Client: The target is a peptidase C39-like domain-containing protein from the Terrabacteria group, and my binder is a nanobody. Where do they meet?

Target sequence: MQPTQLAVNLIKQMPELPTGCEITAVTMMLQYAGQPVDKVTLAHEMPYDDSDWNKGFVGDPFTENGDSIYPPALVGLVTKYAGHAVDLSGKSITQLKQFLAEKQHPIVVWVGQFDGFATHALVMTGFDDQQIYYNDCWTGERTFMSTEGFEQIRLKKMKLAISY

Starting nanobody: QVQLQESGGGLVQAGGSLRLSCAASGNTFGLYLMGWYRQAPGKEREFVAAIFDNGRSYYADSVKGRFTISRDNAKNTVYLQMNSLKPEDTAVYYCASAEYDYWGQGTQVTVSS

Here is the predicted structure of the unmutated complex.
């Protein structure tokens, strides 16, 4: 499997979206798909729900009092802009690498207990033999970690992932 | 506070079946994604299966087609039906909640050849 690195724009979630990591990550992915969208517009367009992360974002992503949103609630938004959505939840890191290499699409992944969040979202942008490359909208970095380390943080959120 | 209690583990011969249960008690509001992990001696914990509150589920490839996760929201209980068991399925199985990083104490499954 050939190493892959995708040129995904880096978008910081701060200052506008203190708890909007998922929608900021989705924005990076959709910009890579060629869509002229921004994080604030998508934060207004995504579904909201009073309590169920599978139905919409709970809380207010424009404040520190937001909770989270899960892939089932984002399928509609991703489909609207990218034409379809692919639920990659539960896929192994080998399968995610294969998806990246074959489709040339970045992947939004949920991670746990990372960057001070119980639930955080990253954009997987590439890999080599030893490393996973990703964009982190909280730290504002294009960076990497070991494949094993990336799987450890993904495991905490039951390998939730979405792409197009 | 939520407590997760697994049950249903045991010793079974290869090719056999077991059904694991995970009962949630306490304040069970917000258990929207529940799942099972397992850990064999000397190995890292691995993902097995997960289920959303609406019944949608997904599986690790190693168990797909053999294991079925289900849930009864009225009883706050998640089940893992394990069929066609293999010795490599031997592990401690843990129930978990994705939202709150809650874990049960585990239930041992041992598959003899």
């Amino acid at each position: 499997m050939q190493p892959t690195q995708l040129a995904v724009n880096l978008i910081k979630q701060m200052p506008e979206l203190p708890t909007g990591c998922e929608i900021t990550a989705v924005t990076m992915m959709l910009q890579y798909a060629g869509q002229p969208v921004d994080k604030v517009t998508l934060a207004h367009e995504m579904p909201y729900d009073d309590s169920d992360w599978n139905k919409g974002f709970v809380g207010d992503p424009f404040t520190e009092n937001g909770d989270s949103i899960y892939p089932p609630a984002l399928v509609g938004l991703v489909t609207k802009y990218a034409g379809h959505a692919v639920d990659l939840s539960g896929k192994s890191i080998t399968q995610l690498k294969q998806f990246l290499a074959e489709k040339q699409h970045p992947i939004v992944v949920w991670v746990g207990q990372f960057d001070g969040f119980a639930t955080h979202a990253l954009v997987m942008t590439g890999f080599d033999d030893q490393q996973i490359y990703y964009n982190d909208c909280w730290t504002g970095e294009r960076t990497f970690m070991s494949t094993e380390g990336f799987e450890q943080i993904r495991l905490k959120k039951m390998k939730l992932a979405i792409s197009y | 506070q939520v407590q997760l209690q697994e049950s249903g583990g045991g010793l079974v011969q290869a090719g056999g079946s077991l059904r694991l249960s995970c009962a949630a008690s306490g304040n069970t509001f917000g258990l929207y994604l529940m799942g099972w992990y397992r850990q064999a001696p000397g190995k890292e914990r691995e993902f097995v299966a997960a289920i959303f509150d609406n019944g949608r589920s997904y599986y690790a490839d190693s168990v797909k087609g053999r294991f079925t996760i289900s849930r009864d929201n009225a009883k706050n209980t998640v089940y893992l039906q394990m069929n066609s068991l293999k010795p490599e399925d031997t592990a401690v199985y843990y129930c978990a909640s994705a939202e709150y990083d809650y874990w049960g104490q585990g239930t041992q499954v041992t598959v003899s050849s």

Consultant: The site includes the target's loop from Ser51 to Asn54, a patch around Tyr70 and Pro72, and the stretch from Leu155 to Leu160, where a helix runs into a loop. Structures and binding changes here are computed predictions, with no laboratory measurement behind them. Numbering is sequential along each chain rather than by an antibody scheme. Each candidate is compared with the baseline, the best design so far.

Client: I'm tempted to drop the candidate with L33V and F52P. Would I miss a better binder?

Consultant: No, drop it; predicted binding declines sharply. The binder's Leu33, in CDR1, rests against target Tyr70, Met158 and Leu160, while its Phe52, in CDR2, meets target Asn54, Pro72 and Leu160. The candidate cannot be placed reliably. Valine is shorter, and proline removes the aromatic ring while constraining the backbone, so they plausibly hollow out this hydrophobic contact.

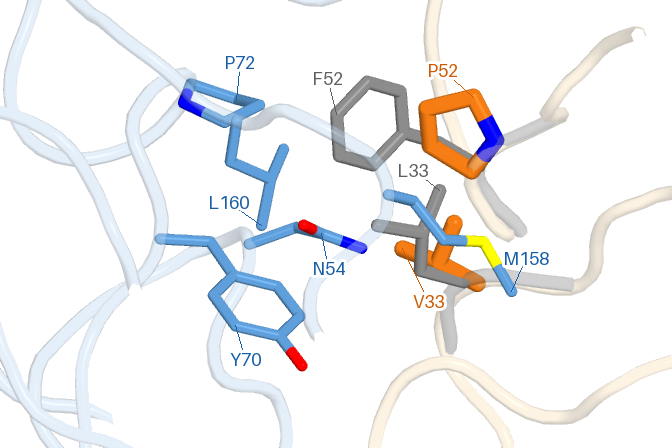
F52P and L33V are laid onto the baseline pose, with old side chains gray, new ones orange, and target residues including Tyr70, Pro72 and Leu160 blue. These views use one predicted model apiece and draw its polar contacts as dashes; the description keeps to bonds found in a majority of the models.

Client: Is L33W with G35F and S97V bad news for binding?

Consultant: Yes, modelled binding suffers badly, and no dependable pose emerges. In the baseline, binder Gly35 in CDR1 and Ser97 in CDR3 only graze target Met158, which binder Leu33 already contacts. Two aromatic side chains may overcrowd that spot.

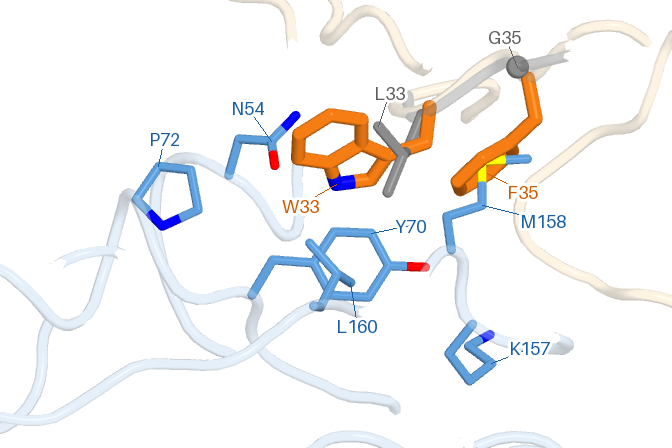
L33W and G35F are overlaid on the baseline pose beside target Tyr70, Met158 and Leu160.

Client: Does L33N with S97H and D101V reduce binding?

Consultant: Yes, the predicted reduction is large, and the placement becomes uncertain. Asparagine brings a polar amide to a position facing hydrophobic target residues, a likely mismatch. Histidine adds bulk, and valine replaces binder Asp101, a CDR3 residue brushing target Gln113 and Lys156. Their effects can't be separated.

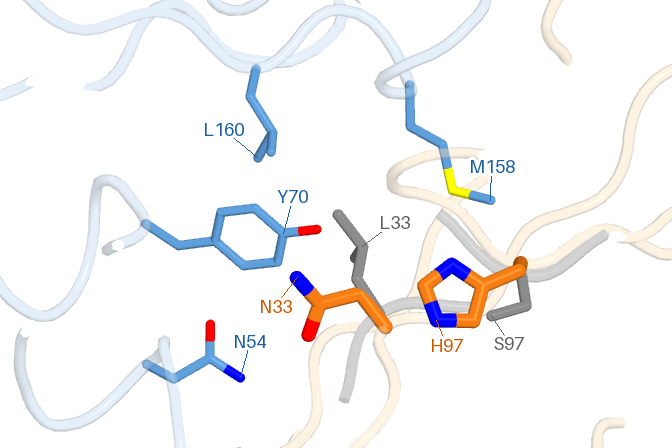
L33N and S97H are overlaid on the baseline pose near target Tyr70, Met158 and Leu160.

Client: Quick check on R56K, Y59N and E99Y: gain, loss, or wash?

Consultant: A large predicted loss. Binder Glu99, in CDR3, lies against target Trp53 and Tyr70 and hydrogen-bonds to the latter; tyrosine keeps only the Trp53 contact. In CDR2, lysine fails to maintain binder Arg56's salt bridge to target Asp87, while position 59 still just skims target Gly90. A new hydrogen bond from binder Asp101 to target Gln113 apparently can't compensate.

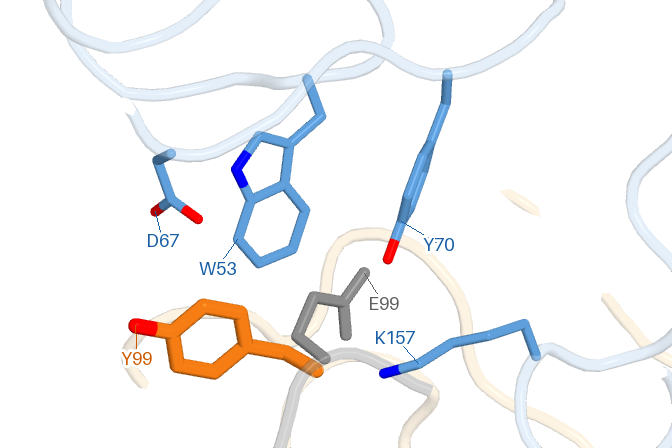
E99Y is shown with target Trp53, Asp67, Tyr70 and Lys157.

Client: After F29L, Y59F and E99I, does binding go down?

Consultant: Yes, it is predicted to go far down. Binder Ile99 still touches target Trp53 but loses Tyr70, and its side chain cannot hydrogen-bond. In CDR1, leucine gives up binder Phe29's contact with target Ser51, while position 59 stays peripheral. Losing target Tyr70 is a plausible cause.

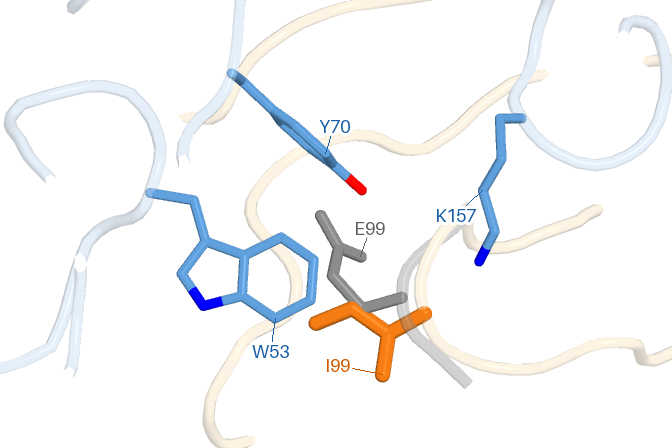
E99I appears beside target Trp53, Tyr70 and Lys157.

Client: Does F29W with G35L improve binding, or is it a liability?

Consultant: It's a serious liability in the prediction. There is no trustworthy pose from which to read new contacts. Leucine may not fit where binder Gly35 approaches target Met158, though the larger ring near target Ser51 could also contribute.

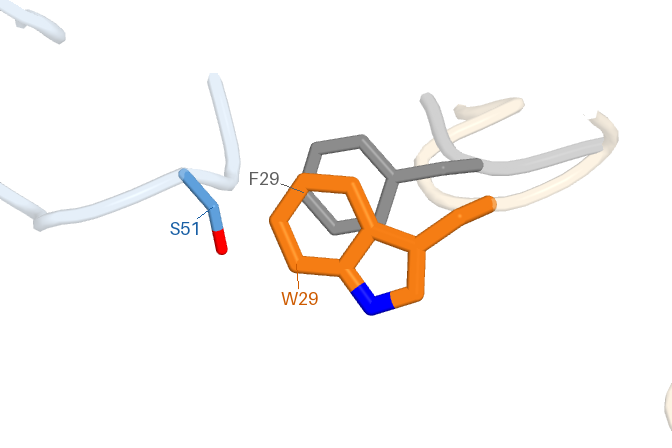
F29W is superimposed on the baseline pose next to target Ser51.

Client: Would skipping R56Y with E99S mean missing a better binder?

Consultant: No, expected binding falls steeply. Binder Ser99 retains target Trp53 but seems too short to reach Tyr70. Binder Tyr56 only brushes target Asp87, where arginine forms a salt bridge, and the hydrogen bond from the binder's framework Glu44 to target Gln152 disappears.

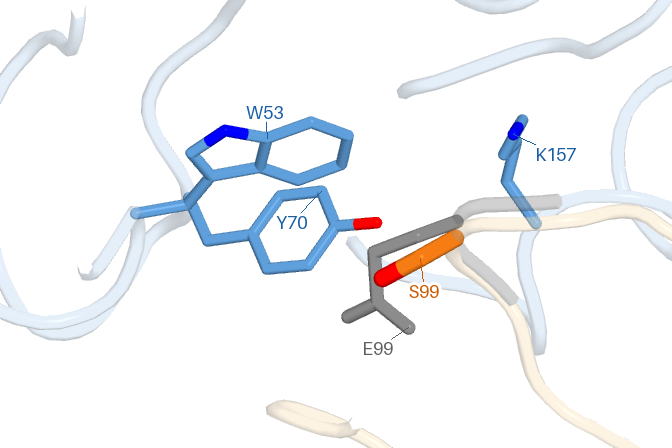
E99S is drawn with target Trp53, Tyr70 and Lys157.

Client: Frankly, is D53E with Y58L bad news?

Consultant: Yes, predicted binding suffers heavily, and the pose is unreliable. Binder Tyr58, in CDR2, covers target Ser89 and Gly90 and hydrogen-bonds to the backbone of target Met158; leucine has neither ring nor hydroxyl. Binder Asp53 hydrogen-bonds to target Asn54 but sits near the negative charge of target Asp52, a repulsion glutamate probably preserves.

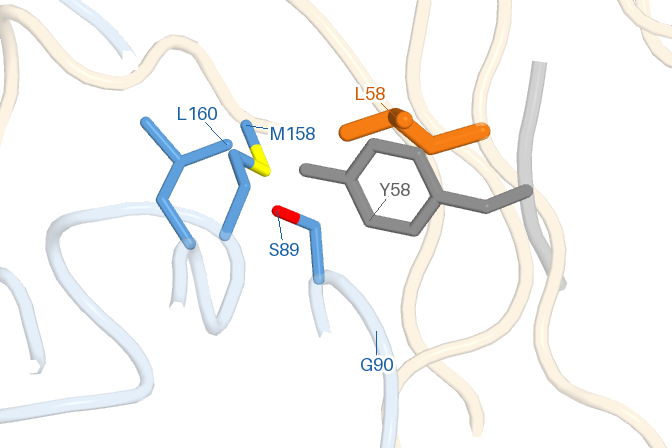
Y58L is shown with target Ser89, Gly90, Met158 and Leu160.

Client: Does R56Y with A96F reduce binding?

Consultant: No, it increases predicted binding. Binder Ala96, in CDR3, hardly reaches target Met158, whereas phenylalanine lies against both Met158 and Lys156, probably burying more nonpolar surface. Here binder Tyr56 hydrogen-bonds to target Asp87 in place of the salt bridge, although binder Glu44 again loses its bond. Neither substitution earns sole credit, but E99S now looks the likelier problem in the earlier R56Y candidate. Both R56Y and A96F enter the baseline.

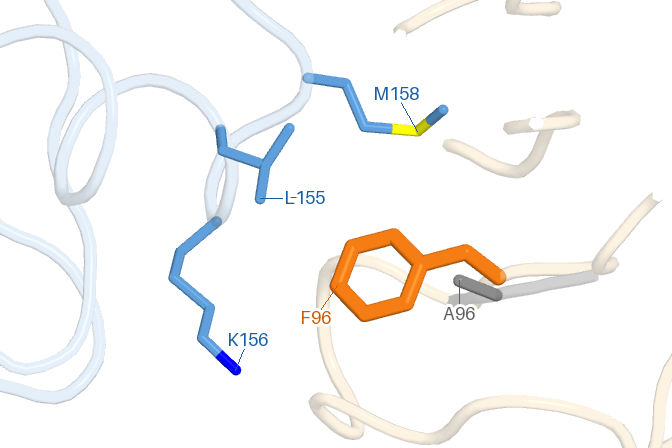
A96F is shown beside target Leu155, Lys156 and Met158.

Client: L33W with F96L: gain, loss, or wash?

Consultant: A large computed loss, with no settled pose. Tryptophan may again be too bulky for the space among target Tyr70, Met158 and Leu160, although replacing the ring of binder Phe96 could matter too.

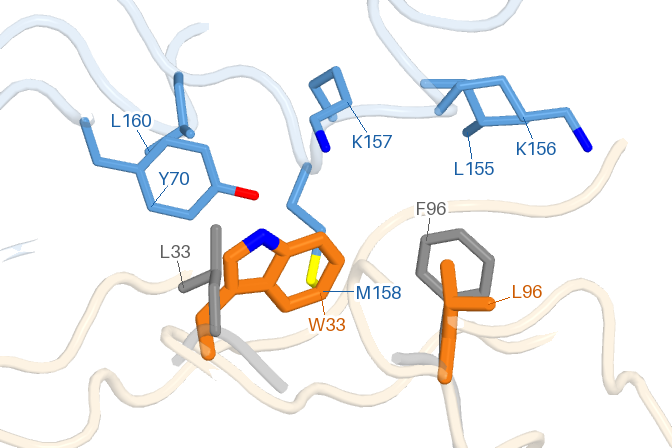
L33W and F96L are laid onto the baseline pose near target Tyr70, Lys156, Met158 and Leu160.

Client: With L33Y, F52Y and A98L, does binding go down?

Consultant: Yes, predicted binding drops a long way, and the placement is doubtful. Binder Ala98, in CDR3, touches target Met158 and uses its backbone to hydrogen-bond with target Lys157. All three substitutions enlarge residues already in contact, so crowding is a reasonable guess.

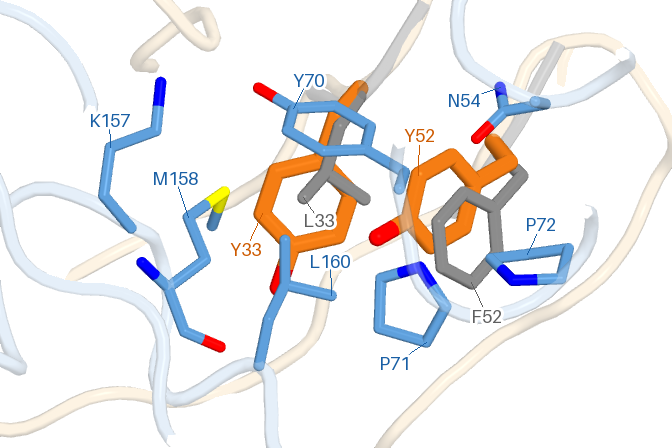
F52Y and L33Y are overlaid on the baseline pose with target Asn54, Tyr70, Pro72 and Leu160.

Client: Does Y32M with D53N improve binding, or is it a liability?

Consultant: It improves modelled binding. Binder Asn53 hydrogen-bonds to both target Asp52 and Asn54, so a neutral amide replaces a like-charge encounter with a bond. In CDR1, binder Met32 keeps tyrosine's contacts with target Asp52 and Trp53 but gives up Tyr70 and Ser51, including a hydrogen bond to the Ser51 backbone. Charge relief is an appealing explanation, though neither substitution is tested alone. Both join the baseline.

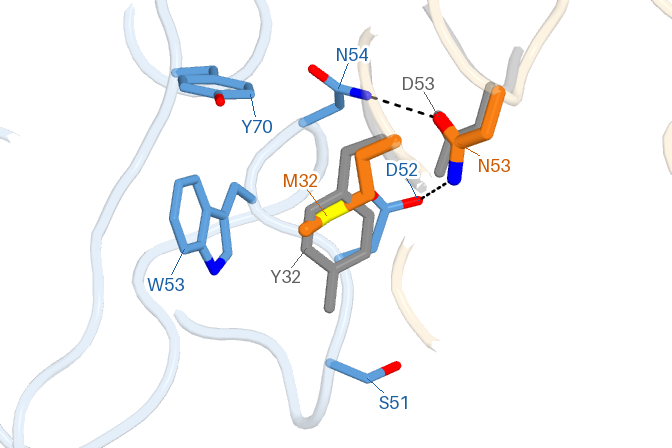
Y32M and D53N appear with target Ser51, Asp52, Trp53 and Asn54.

Client: If I drop G35H with F52W and Y58M, do I miss a better binder?

Consultant: No, expected binding declines severely, and no reliable pose is found. Histidine and tryptophan may crowd the hydrophobic center, while methionine lacks the hydroxyl that binder Tyr58 offers to the backbone of target Met158.

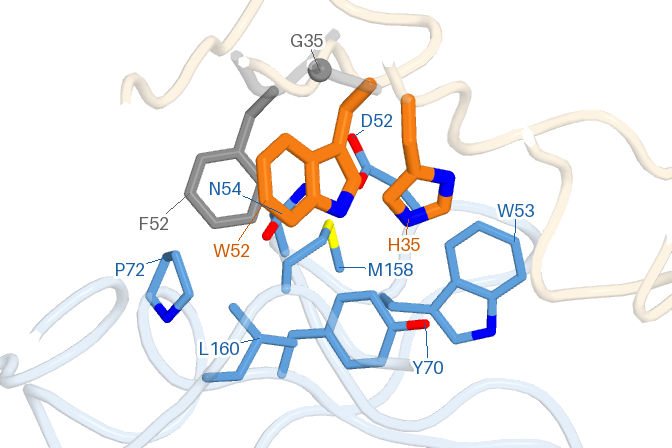
F52W and G35H are drawn with target Asn54, Tyr70, Pro72 and Met158.

Client: Is M32Y with Y58F bad news?

Consultant: Yes, computed binding suffers greatly. Binder Phe58 still lies against target Ser89, Gly90 and Leu160 but loses the hydrogen bond to the Met158 backbone. Restored binder Tyr32 regains target Ser51 and loses Asp52, and binder Glu99 no longer rests against target Tyr70. The missing hydroxyl may matter, but so may the reversion.

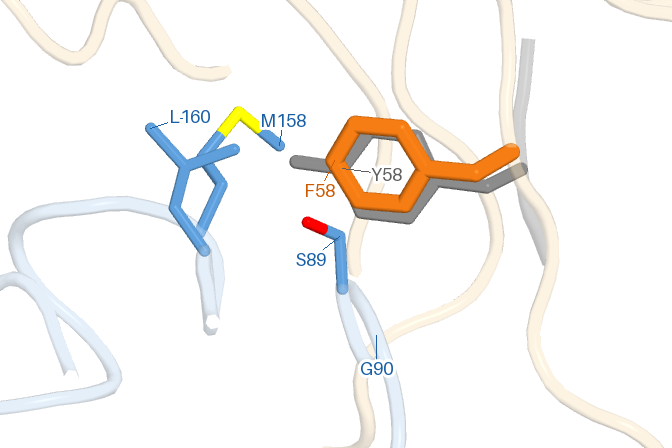
Y58F is shown beside target Ser89, Gly90, Met158 and Leu160.

Client: Does M32Y with D101E reduce binding?

Consultant: Yes, by a wide predicted margin. Binder Glu101 keeps the hydrogen bond to target Gln113 that aspartate makes in this baseline, but its salt bridge moves from target Lys156 to Lys157. Binder Trp103 loses target Leu155, while binder Ala98 gains target Met158. Binder Tyr32 again bonds to target Ser51. Two losses sharing M32Y suggest that methionine suits this baseline better, though the contacts don't show why.

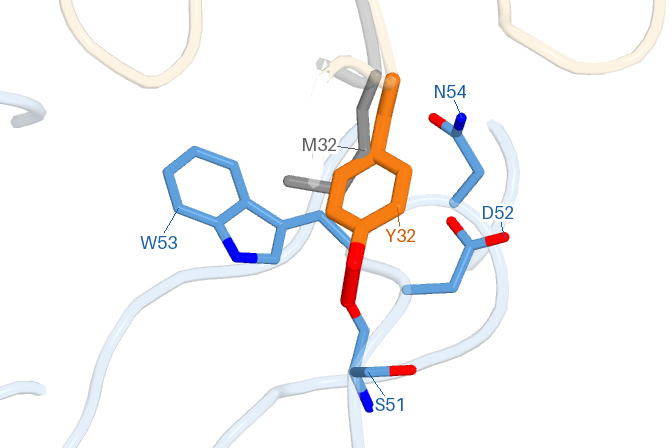
M32Y is drawn with target Ser51, Asp52, Trp53 and Asn54.

Client: Quick check on F96A, E99D and D101L: gain, loss, or wash?

Consultant: A predicted gain. Unlike tyrosine, isoleucine and serine at that position, binder Asp99 keeps the hydrogen bond to target Tyr70. It also retains target Trp53, and its backbone bonds to target Lys157. Binder Leu101 gives up its polar bonds but lies against target Gln113, Ala118 and Lys156, whose aliphatic parts probably suit it. Binder Ala98 and Tyr100 add contacts, while Ala96 and Trp103 lose some. The credit can't be divided, and all three substitutions carry forward.

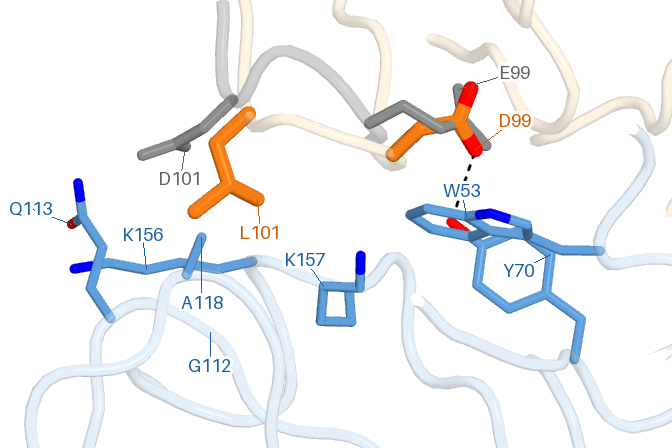
E99D and D101L appear with target Trp53, Tyr70, Gln113, Ala118 and Lys156.

Client: After L33Y and N53Y, is binding going down?

Consultant: Yes, far down in the prediction, with no credible pose. Tyrosine probably overfills binder Leu33's space, and N53Y removes the amide that bonds to target Asp52 and Asn54.

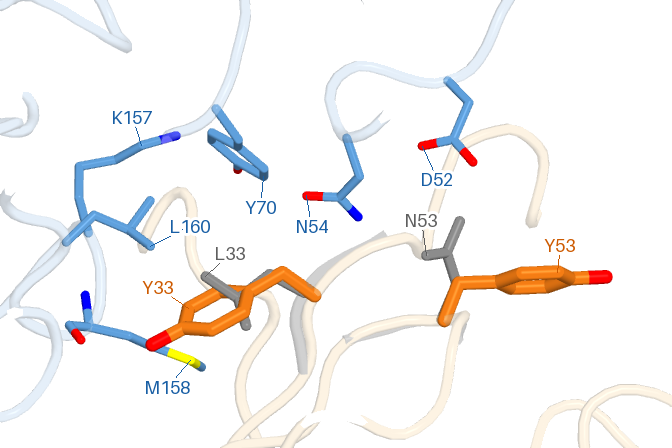
L33Y and N53Y are laid onto the baseline pose near target Asp52, Asn54, Tyr70 and Met158.

Client: Which design comes out best?

Consultant: The one carrying Y32M, D53N, R56Y, E99D and D101L, with position 96 back to alanine. It is predicted to bind far better than the start, and its interface is modelled with confidence.

Final nanobody: QVQLQESGGGLVQAGGSLRLSCAASGNTFGLMLMGWYRQAPGKEREFVAAIFNNGYSYYADSVKGRFTISRDNAKNTVYLQMNSLKPEDTAVYYCASADYLYWGQGTQVTVSS

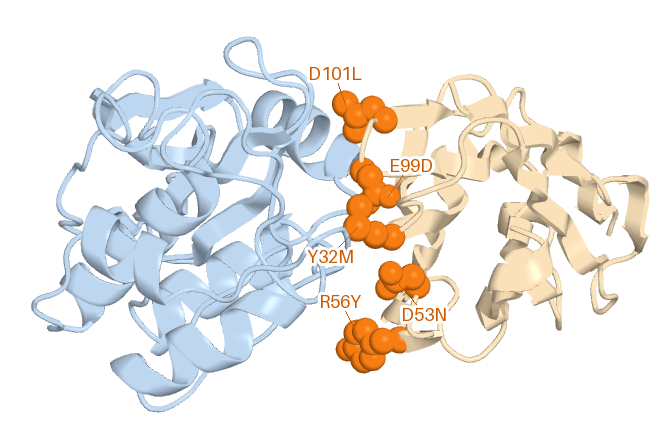
The final complex shows the target in pale blue and the binder in pale orange, with side chains that differ from the start as orange spheres.

Client: So what does this target want from a binder?

Consultant: The predictions favor a closely fitted hydrophobic center, with binder Leu33 and Phe52 covering target Tyr70, Pro72, Met158 and Leu160, supported by framework Tyr37 and Phe47. Around it, they favor a binder with methionine at 32, a neutral amide at 53 facing target Asp52, tyrosine at 58 to bond with the target backbone, a carboxylate at 99 for target Tyr70, and leucine at 101 beside target Ala118. They argue against resizing binder Leu33 or Phe52, adding bulk at Gly35, or removing the hydroxyl at 58 or the acid at 99. Every candidate combines substitutions, so each of these preferences is an inference.